The target is the GSK3-beta interaction protein from Microplitis, possibly a single domain of it.

Target sequence: MIHEEKVLDENEWKIEAQAIINDVKNHVLEINISHKLPSTNNKIYLNLTTLEGFKYTIEVSSAGFSIIADQHDTITNTRTQVFETPYGLLDSISEKYRESFGNDLIDKLNNLSDS

Starting minibinder sequence: QLSPPELWDLLIYIYIFLIILKGGELMSREGRYRYPSVKELREMNKNVSEEQIAEKYNKSPEEVKKLRAKMEKAIDEFEEALKRAEEEEEEEEQ

A model of the two together, with the target as the first chain:
Amino acid sequence: MIHEEKVLDENEWKIEAQAIINDVKNHVLEINISHKLPSTNNKIYLNLTTLEGFKYTIEVSSAGFSIIADQHDTITNTRTQVFETPYGLLDSISEKYRESFGNDLIDKLNNLSDS
Amino acid sequence: QLSPPELWDLLIYIYIFLIILKGGELMSREGRYRYPSVKELREMNKNVSEEQIAEKYNKSPEEVKKLRAKMEKAIDEFEEALKRAEEEEEEEEQ
């Protein structure tokens, strides 16, 4: 009997990663699943290029989201704090993400008619 | 009038915004990447501090009040769209 409940397997991590990518792709230059860093049942790696042009490798696991390198496809022993969501991570590191997301949200809300 | 897919996209944006206000923390730890229900969004919007929004984003109290009202309206419109879709399915089954 498996004691842990919603533990994701490798395929489920890829599905979750793609959903994350879809949520934020319009507010970054590039975000995709790393093809060079192997995913496992415990984690998956994303390559991020912010709107500022900064590159990062993001480790995604049950612990959350952390930056583990300031290059694509790279693992280091240095890591930032663990963020619970990709949105918190991006909000923390990318001023242009904050502006792009905020402007888009306001535009979408303004398209709602008052009634 | 927004279509159901457009309303859903807007609700995802609202969800992301509300997460950011709480310091990027999830309301629930289970199913790490799970989209919210309408009930979850209403509770999050109800519990957000207008003072936090005003301070964090340098907005007036009036701007913040309007923002929250628009978010609540979007949630209402999505819930209505879901009800219409359910009613149409029931009519087709008869």

All structures and changes in binding described here were computed, not measured.

## Mutant 1: Y13V, F17W, E77T

In the starting design, the first reference, Y13 on helix 1 hydrogen-bonded to target H27 and D104 and touched F101, L105 and K108. Binder F17 lay against target F101 and L105, and E77 on helix 5 against target L112. Predicted affinity went down with these replacements. V13 lost the hydrogen bonds, W17 found no new partners and T77 made no lasting contact, but the blame could not be divided among them.

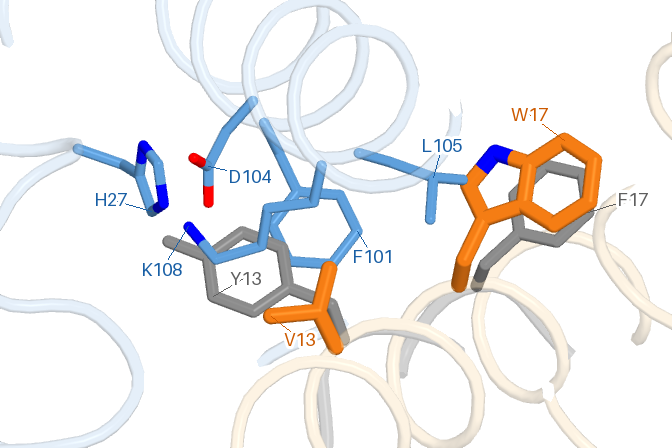
Y13V and F17W near target H27, F101, D104, L105 and K108, with old side chains gray, new ones orange and target residues blue. In every panel, a dashed line is a polar contact in that particular model; some don't hold up in repeat predictions, and the text doesn't count them.

## Mutant 2: I20Q

Binder I20, on helix 1, rested on target Y87 and D91. Applied to the reference, I20Q was neutral for modelled binding and was not kept. Glutamine retained those contacts, reached target F101 and hydrogen-bonded to Y97, while binder Y57 bonded to target D91. The cost of removing water from a polar amide may have cancelled these gains.

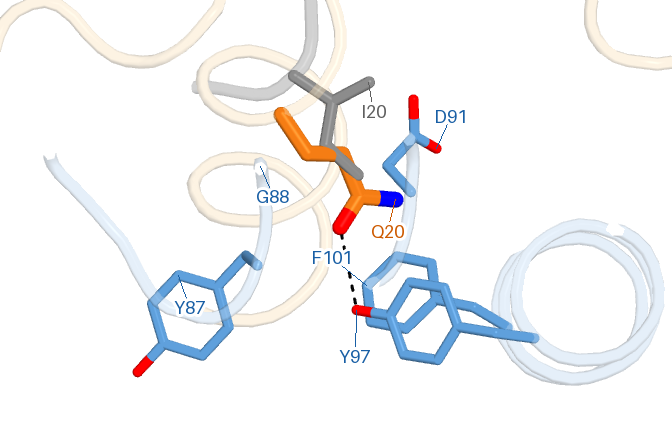
I20Q with target Y87, D91, Y97 and F101.

## Mutant 3: D9W, I14Y, R29S

On binder helix 1, D9 had no stable partner and I14 grazed target L105 and L109; R29 on helix 2 grazed target S62. With all three replaced, computed affinity worsened sharply. The binder could not be placed reliably, so no contacts explained the loss.

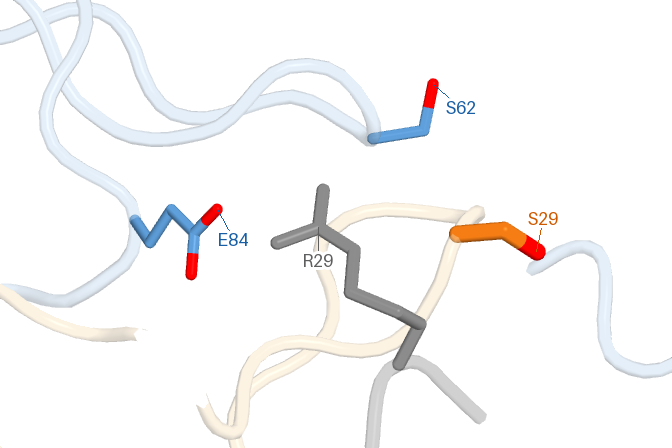
R29S laid onto the earlier design's pose, with target S62 and E84.

## Mutant 4: L2V, I20P, E30D

L2 in the binder's opening loop touched target L112, binder I20 met target Y87 and D91, and E30 on helix 2 brushed target K6. If these replacements were made, the prediction ran, binding would be about the same, so the reference stayed. The pose shifted, with V2 still on target L112, P20 adding target G88 and D30 settling against target K6. Proline usually disrupts helices, yet this combination tolerated it.

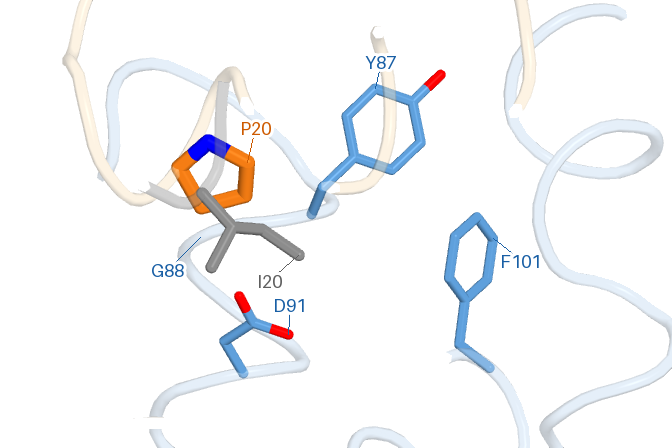
I20P with target Y87, G88, D91 and F101.

## Mutant 5: L26T

Binder loop residue L26 made a backbone hydrogen bond to target E84 and leaned on T85. Put simply, the mutant was expected to stick just as before, and it was set aside. Threonine lost the contact with target T85 but kept the bond, suggesting that the side chain contributed little.

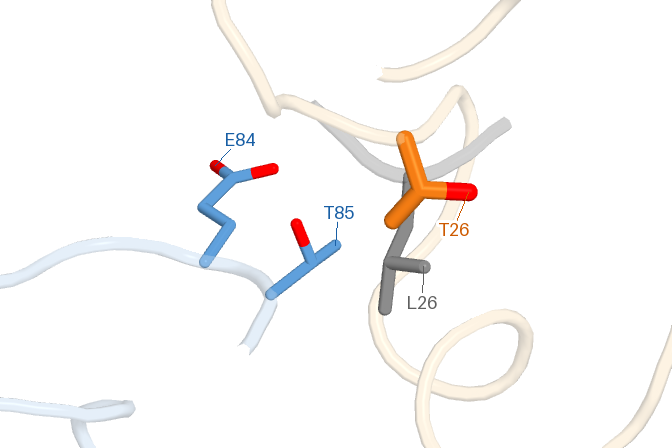
L26T with target E84 and T85.

## Mutant 6: Y13W

Binder Y13 hydrogen-bonded to target H27 and D104, with its ring among F101, L105 and K108. For this binder, Y13W hindered predicted binding. The pose moved, and tryptophan lay against target D23, Y87 and F101 without the hydrogen bonds. The larger ring probably did not fit where tyrosine had sat.

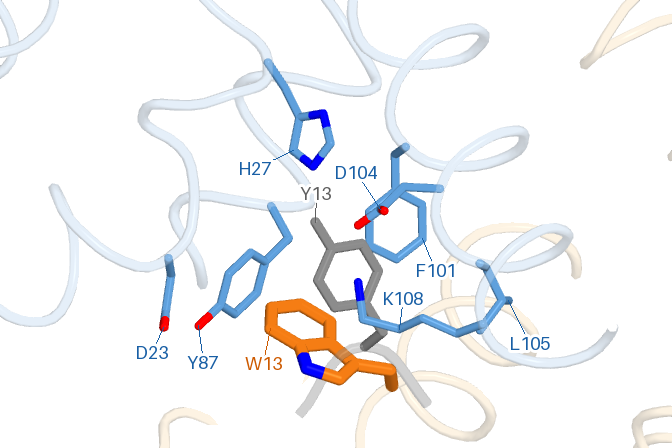
Y13W with target D23, H27, Y87, F101 and D104.

## Mutant 7: Y13E

This replacement put a negative charge in place of binder Y13, whose target partners included acidic D104 and basic K108. Predicted affinity went up, and the mutant became the reference. E13 gave up the tyrosine's hydrogen bonds but formed a salt bridge with target K108 and still touched F101. Binder I16 gained contact with target D23, and binder I20 with target F101. The bridge and the added packing along helix 1 likely outweighed repulsion from target D104.

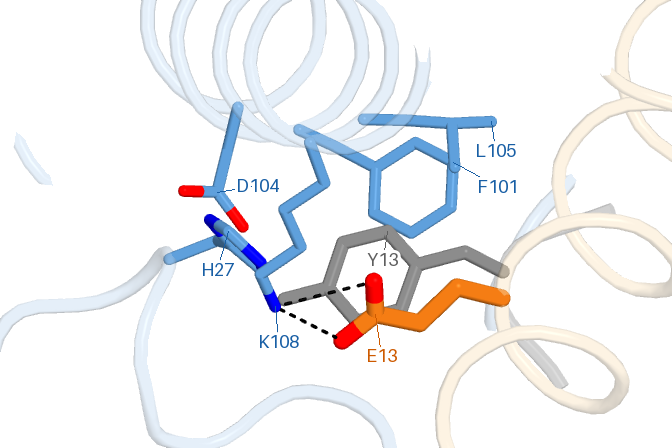
Y13E with target H27, F101, D104 and K108.

## Mutant 8: K56H

In the new reference, K56 on binder helix 4 formed a salt bridge with target D91 but sat against the like-charged R98. Applied here, K56H disfavored modelled binding. Histidine hydrogen-bonded to target D91 and still touched R98. Some contacts formed elsewhere, but binder E13, I16 and I19 each lost packing. Those losses, with that of the salt bridge, may have cost more than easing the repulsion returned.

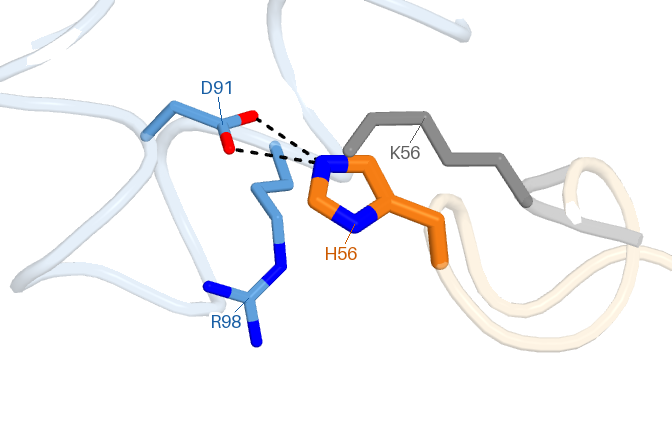
K56H with target D91 and R98.

## Mutant 9: G31S, K56H, L67V

Binder G31 on helix 2 had no regular partner, K56 paired with target D91 beside R98, and L67 on helix 5 touched target I106 and L109. With these replacements, computed affinity improved, and all three entered the reference.

H56 again hydrogen-bonded to target D91, S31 stayed out of contact, and V67 kept only target I106. Binder F17 also reached target I106, binder R29 formed a salt bridge with target E5, and binder Y33 met target K6. Since K56H alone had been unfavorable, the gain presumably needed G31S, L67V or both, perhaps through a change in how the helices settled.

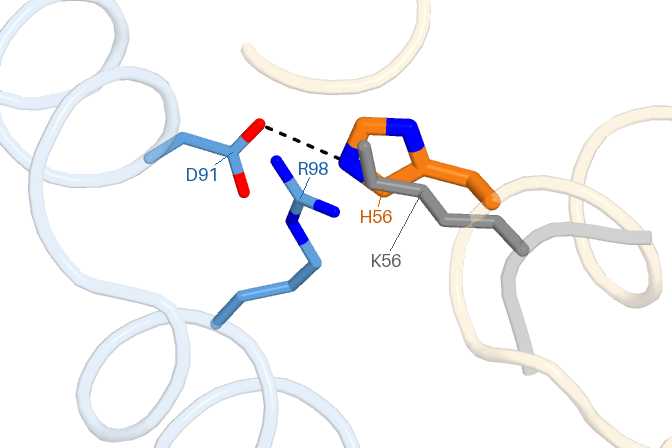
K56H beside target D91 and R98.

## Mutant 10: F17Y

Binder F17 now sat among target F101, L105 and I106. If F17Y were made, binding was predicted to be compromised. Tyrosine kept target F101 and L105 but lost I106. Its hydroxyl probably suited this nonpolar patch poorly, having no hydrogen-bond partner on the target.

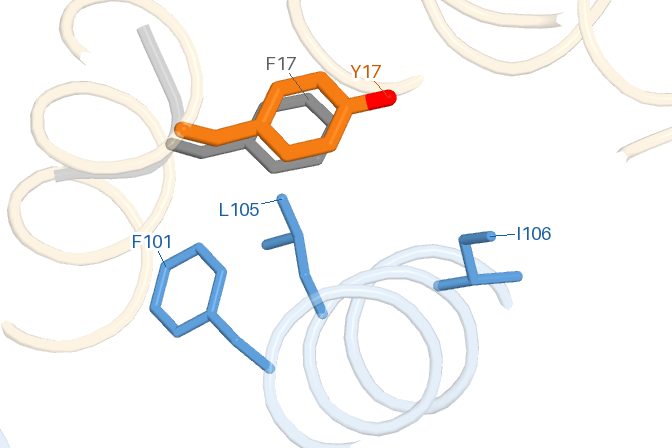
F17Y with target F101, L105 and I106.

## Mutant 11: L26P

Binder L26 touched target E84 and T85 and made a backbone hydrogen bond to the former. In short, the mutant was modelled to hold on as before, and it was not adopted. Proline, which has no backbone NH, lost the bond but kept the packing. A new salt bridge from binder R32 to target E84 may have compensated.

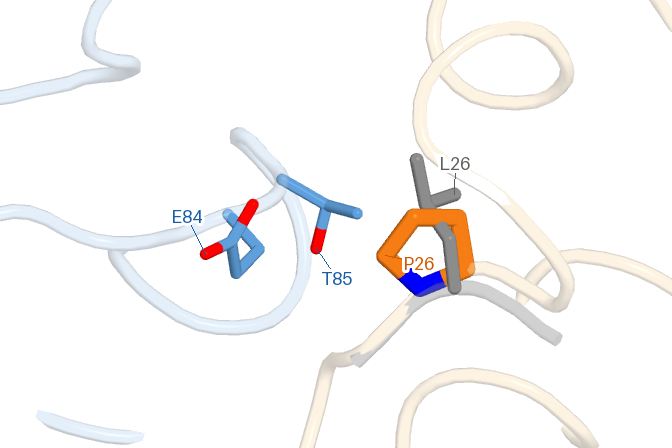
L26P with target E84 and T85.

## Mutant 12: L2M, R29F, M71K

Binder L2 only skimmed target L112, binder R29 paired with target E5, and M71 on helix 5 lay on target L109. Together the replacements greatly hindered predicted binding, and no dependable pose emerged. Phenylalanine could not keep the salt bridge, and lysine would bring a charge to a nonpolar contact. Either might have contributed, but neither was tested alone.

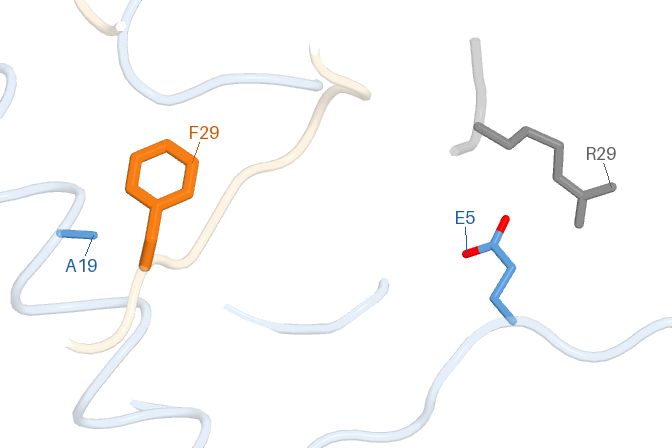
R29F laid onto the earlier design's pose, with target E5 and A19.

## Mutant 13: L2I, E13Y, E25D

Binder L2 skimmed target L112, binder E13 bridged to target K108, and E25 in a binder loop sat near the like-charged target E84. Predicted affinity for this mutant went down steeply. I2 and D25 touched target L112 and E84 respectively, and Y13 recovered its hydrogen bonds, but the pose shifted and binder I16, F17 and I19 each lost packing. Undoing Y13E was a plausible cause, although the other replacements may have added to the damage.

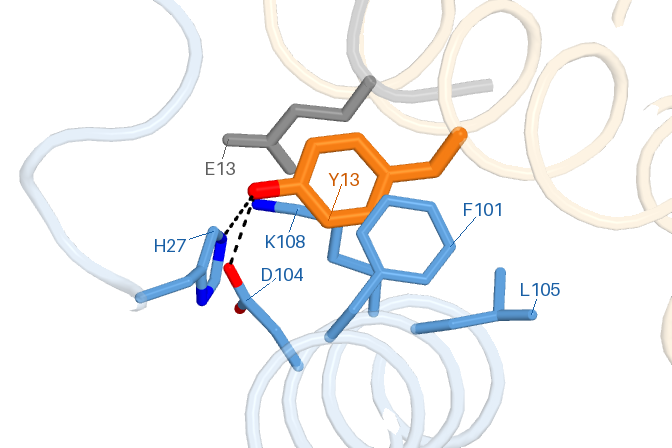
E13Y with target H27, F101, D104, L105 and K108.

## Mutant 14: L26M

Binder L26 still lay against target E84 and T85. Applied to the reference, L26M left computed binding unchanged and was not kept. Methionine preserved the backbone bond to target E84 and the contact with T85. As with threonine and proline, side-chain identity seemed to matter little.

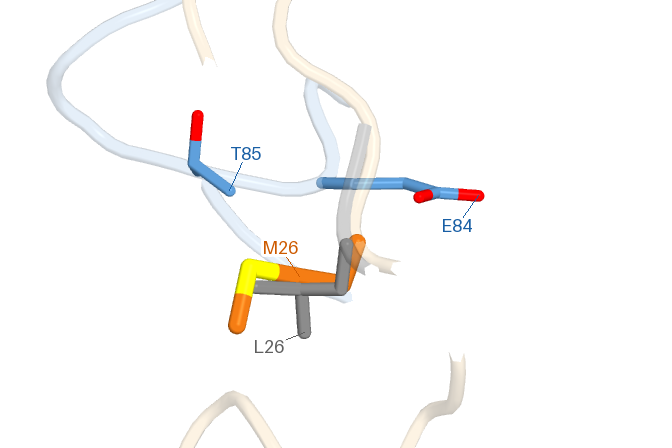
L26M with target E84 and T85.

## Mutant 15: Y33D

Y33 on binder helix 2 rested on target K6 and L8. After Y33D, predicted affinity was maintained, and the reference stood. Aspartate made no lasting contact, and binder R29 lost its bridge to target E5. Binder R34, however, touched target A19 and formed a salt bridge with D23, which may have balanced the losses.

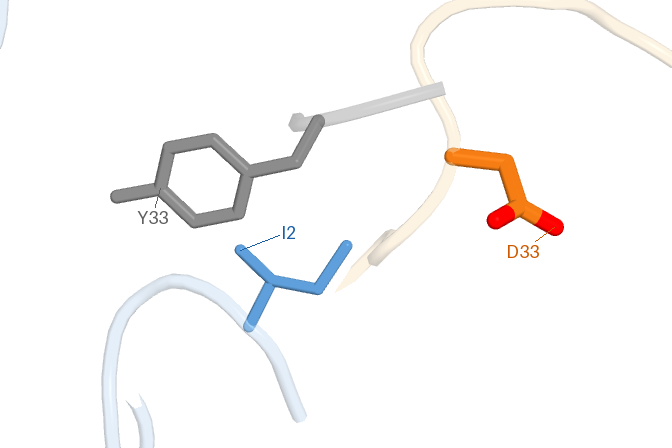
Y33D with target I2, the old binder laid onto the new pose.

## Mutant 16: K70V

K70 on binder helix 5 lay against target L109 and N110. If K70V were made, binding was expected to improve, and this mutant became the reference. Valine kept target L109 and exchanged N110 for L112 and S113. Binder V64 also gained target I106, and binder K66 target S113. A compact nonpolar side chain probably matched the target's leucines better than a long, charged one.

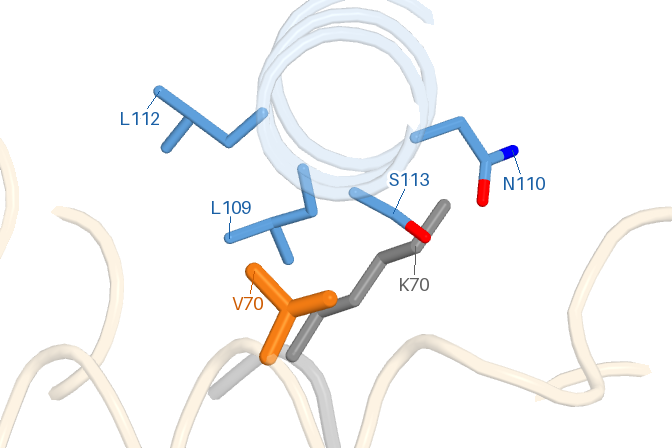
K70V with target L109, N110, L112 and S113.

## Mutant 17: V70L

Binder V70 touched target L109, L112 and S113. Put simply, V70L was predicted to make the binder stick less tightly. Leucine traded target L112 for N110, and binder F17 and Y57 both lost target I106. Lysine had also met N110 and missed L112, so size and shape apparently mattered as well as hydrophobicity.

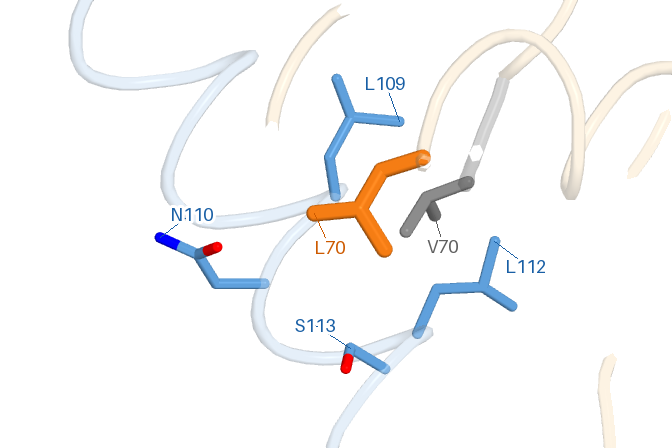
V70L with target L109, N110, L112 and S113.

## Mutant 18: R29H

Binder R29 formed a salt bridge with target E5 and a hydrogen bond to the backbone of target S62. For this binder, R29H was neutral in the prediction and was not carried forward. Histidine held neither interaction, which suggested that they added little, as is common for polar contacts that compete with water.

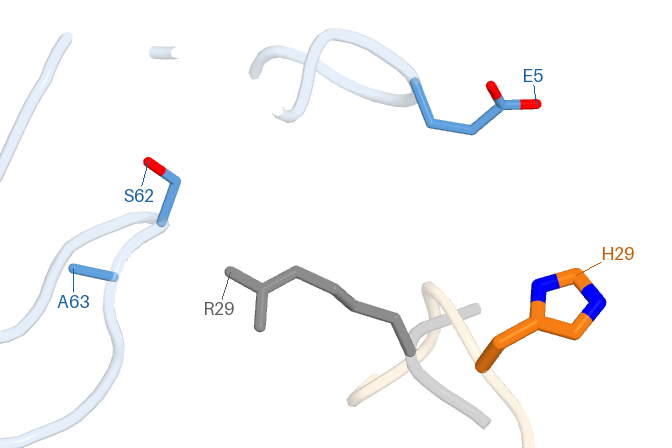
R29H with target E5, S62 and A63.

## Mutant 19: L2M

In the reference, binder L2 rested on target L112. Predicted affinity for L2M stayed the same, and leucine was retained. Methionine only brushed target L112, so this contact was probably a minor one.

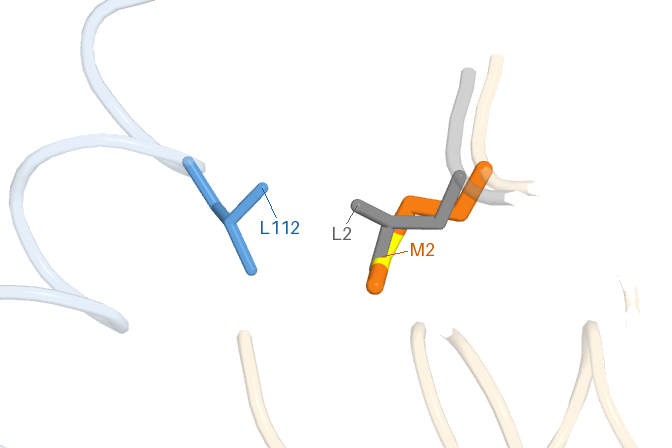
L2M with target L112.

## The best design and its interface

The best design was mutant 16, which carried Y13E, G31S, K56H, L67V and K70V. It was predicted to bind far better than the start, and its interface was modelled with confidence.

Final sequence: QLSPPELWDLLIEIYIFLIILKGGELMSRESRYRYPSVKELREMNKNVSEEQIAEHYNKSPEEVKKVRAVMEKAIDEFEEALKRAEEEEEEEEQ

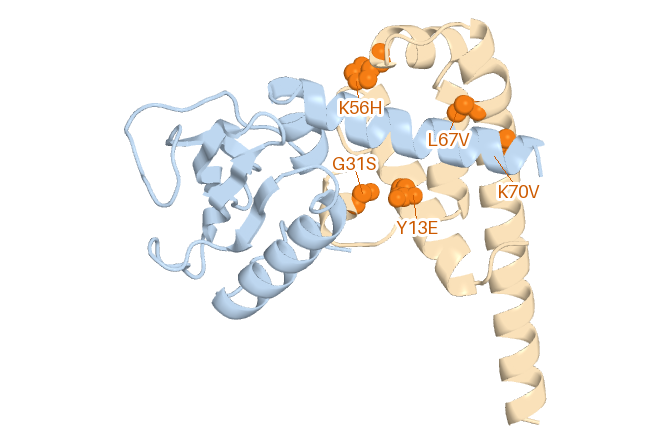
The whole final complex, with the target pale blue, the binder pale orange and side chains that differ from the start as orange spheres.

The predictions favored a largely nonpolar face on binder helix 1, with I16, F17, I19 and I20 covering target Y87, F101, L105 and I106. Phenylalanine suited position 17 better than tyrosine, whereas position 20 tolerated glutamine. At position 13 they favored glutamate, paired with target K108, over tyrosine, and tyrosine over tryptophan.

On binder helix 5 they favored a small, branched, nonpolar residue at position 70, against target L109 and L112, with binder M71 alongside. On helix 4, H56 bonded to target D91 and binder Y57 lay on target R98, G102 and I106, but the histidine was favored only in the company of G31S and L67V. Binder positions 2, 26, 29 and 33 accepted every replacement tried singly.

The choices to avoid, by these predictions, were a bulky ring at binder position 13, a hydroxyl on the ring at 17, a longer side chain at 70, and K56H alone. The combinations D9W, I14Y and R29S; L2M, R29F and M71K; and L2I, E13Y and E25D were the most strongly disfavored, although no single replacement was shown to cause those large losses.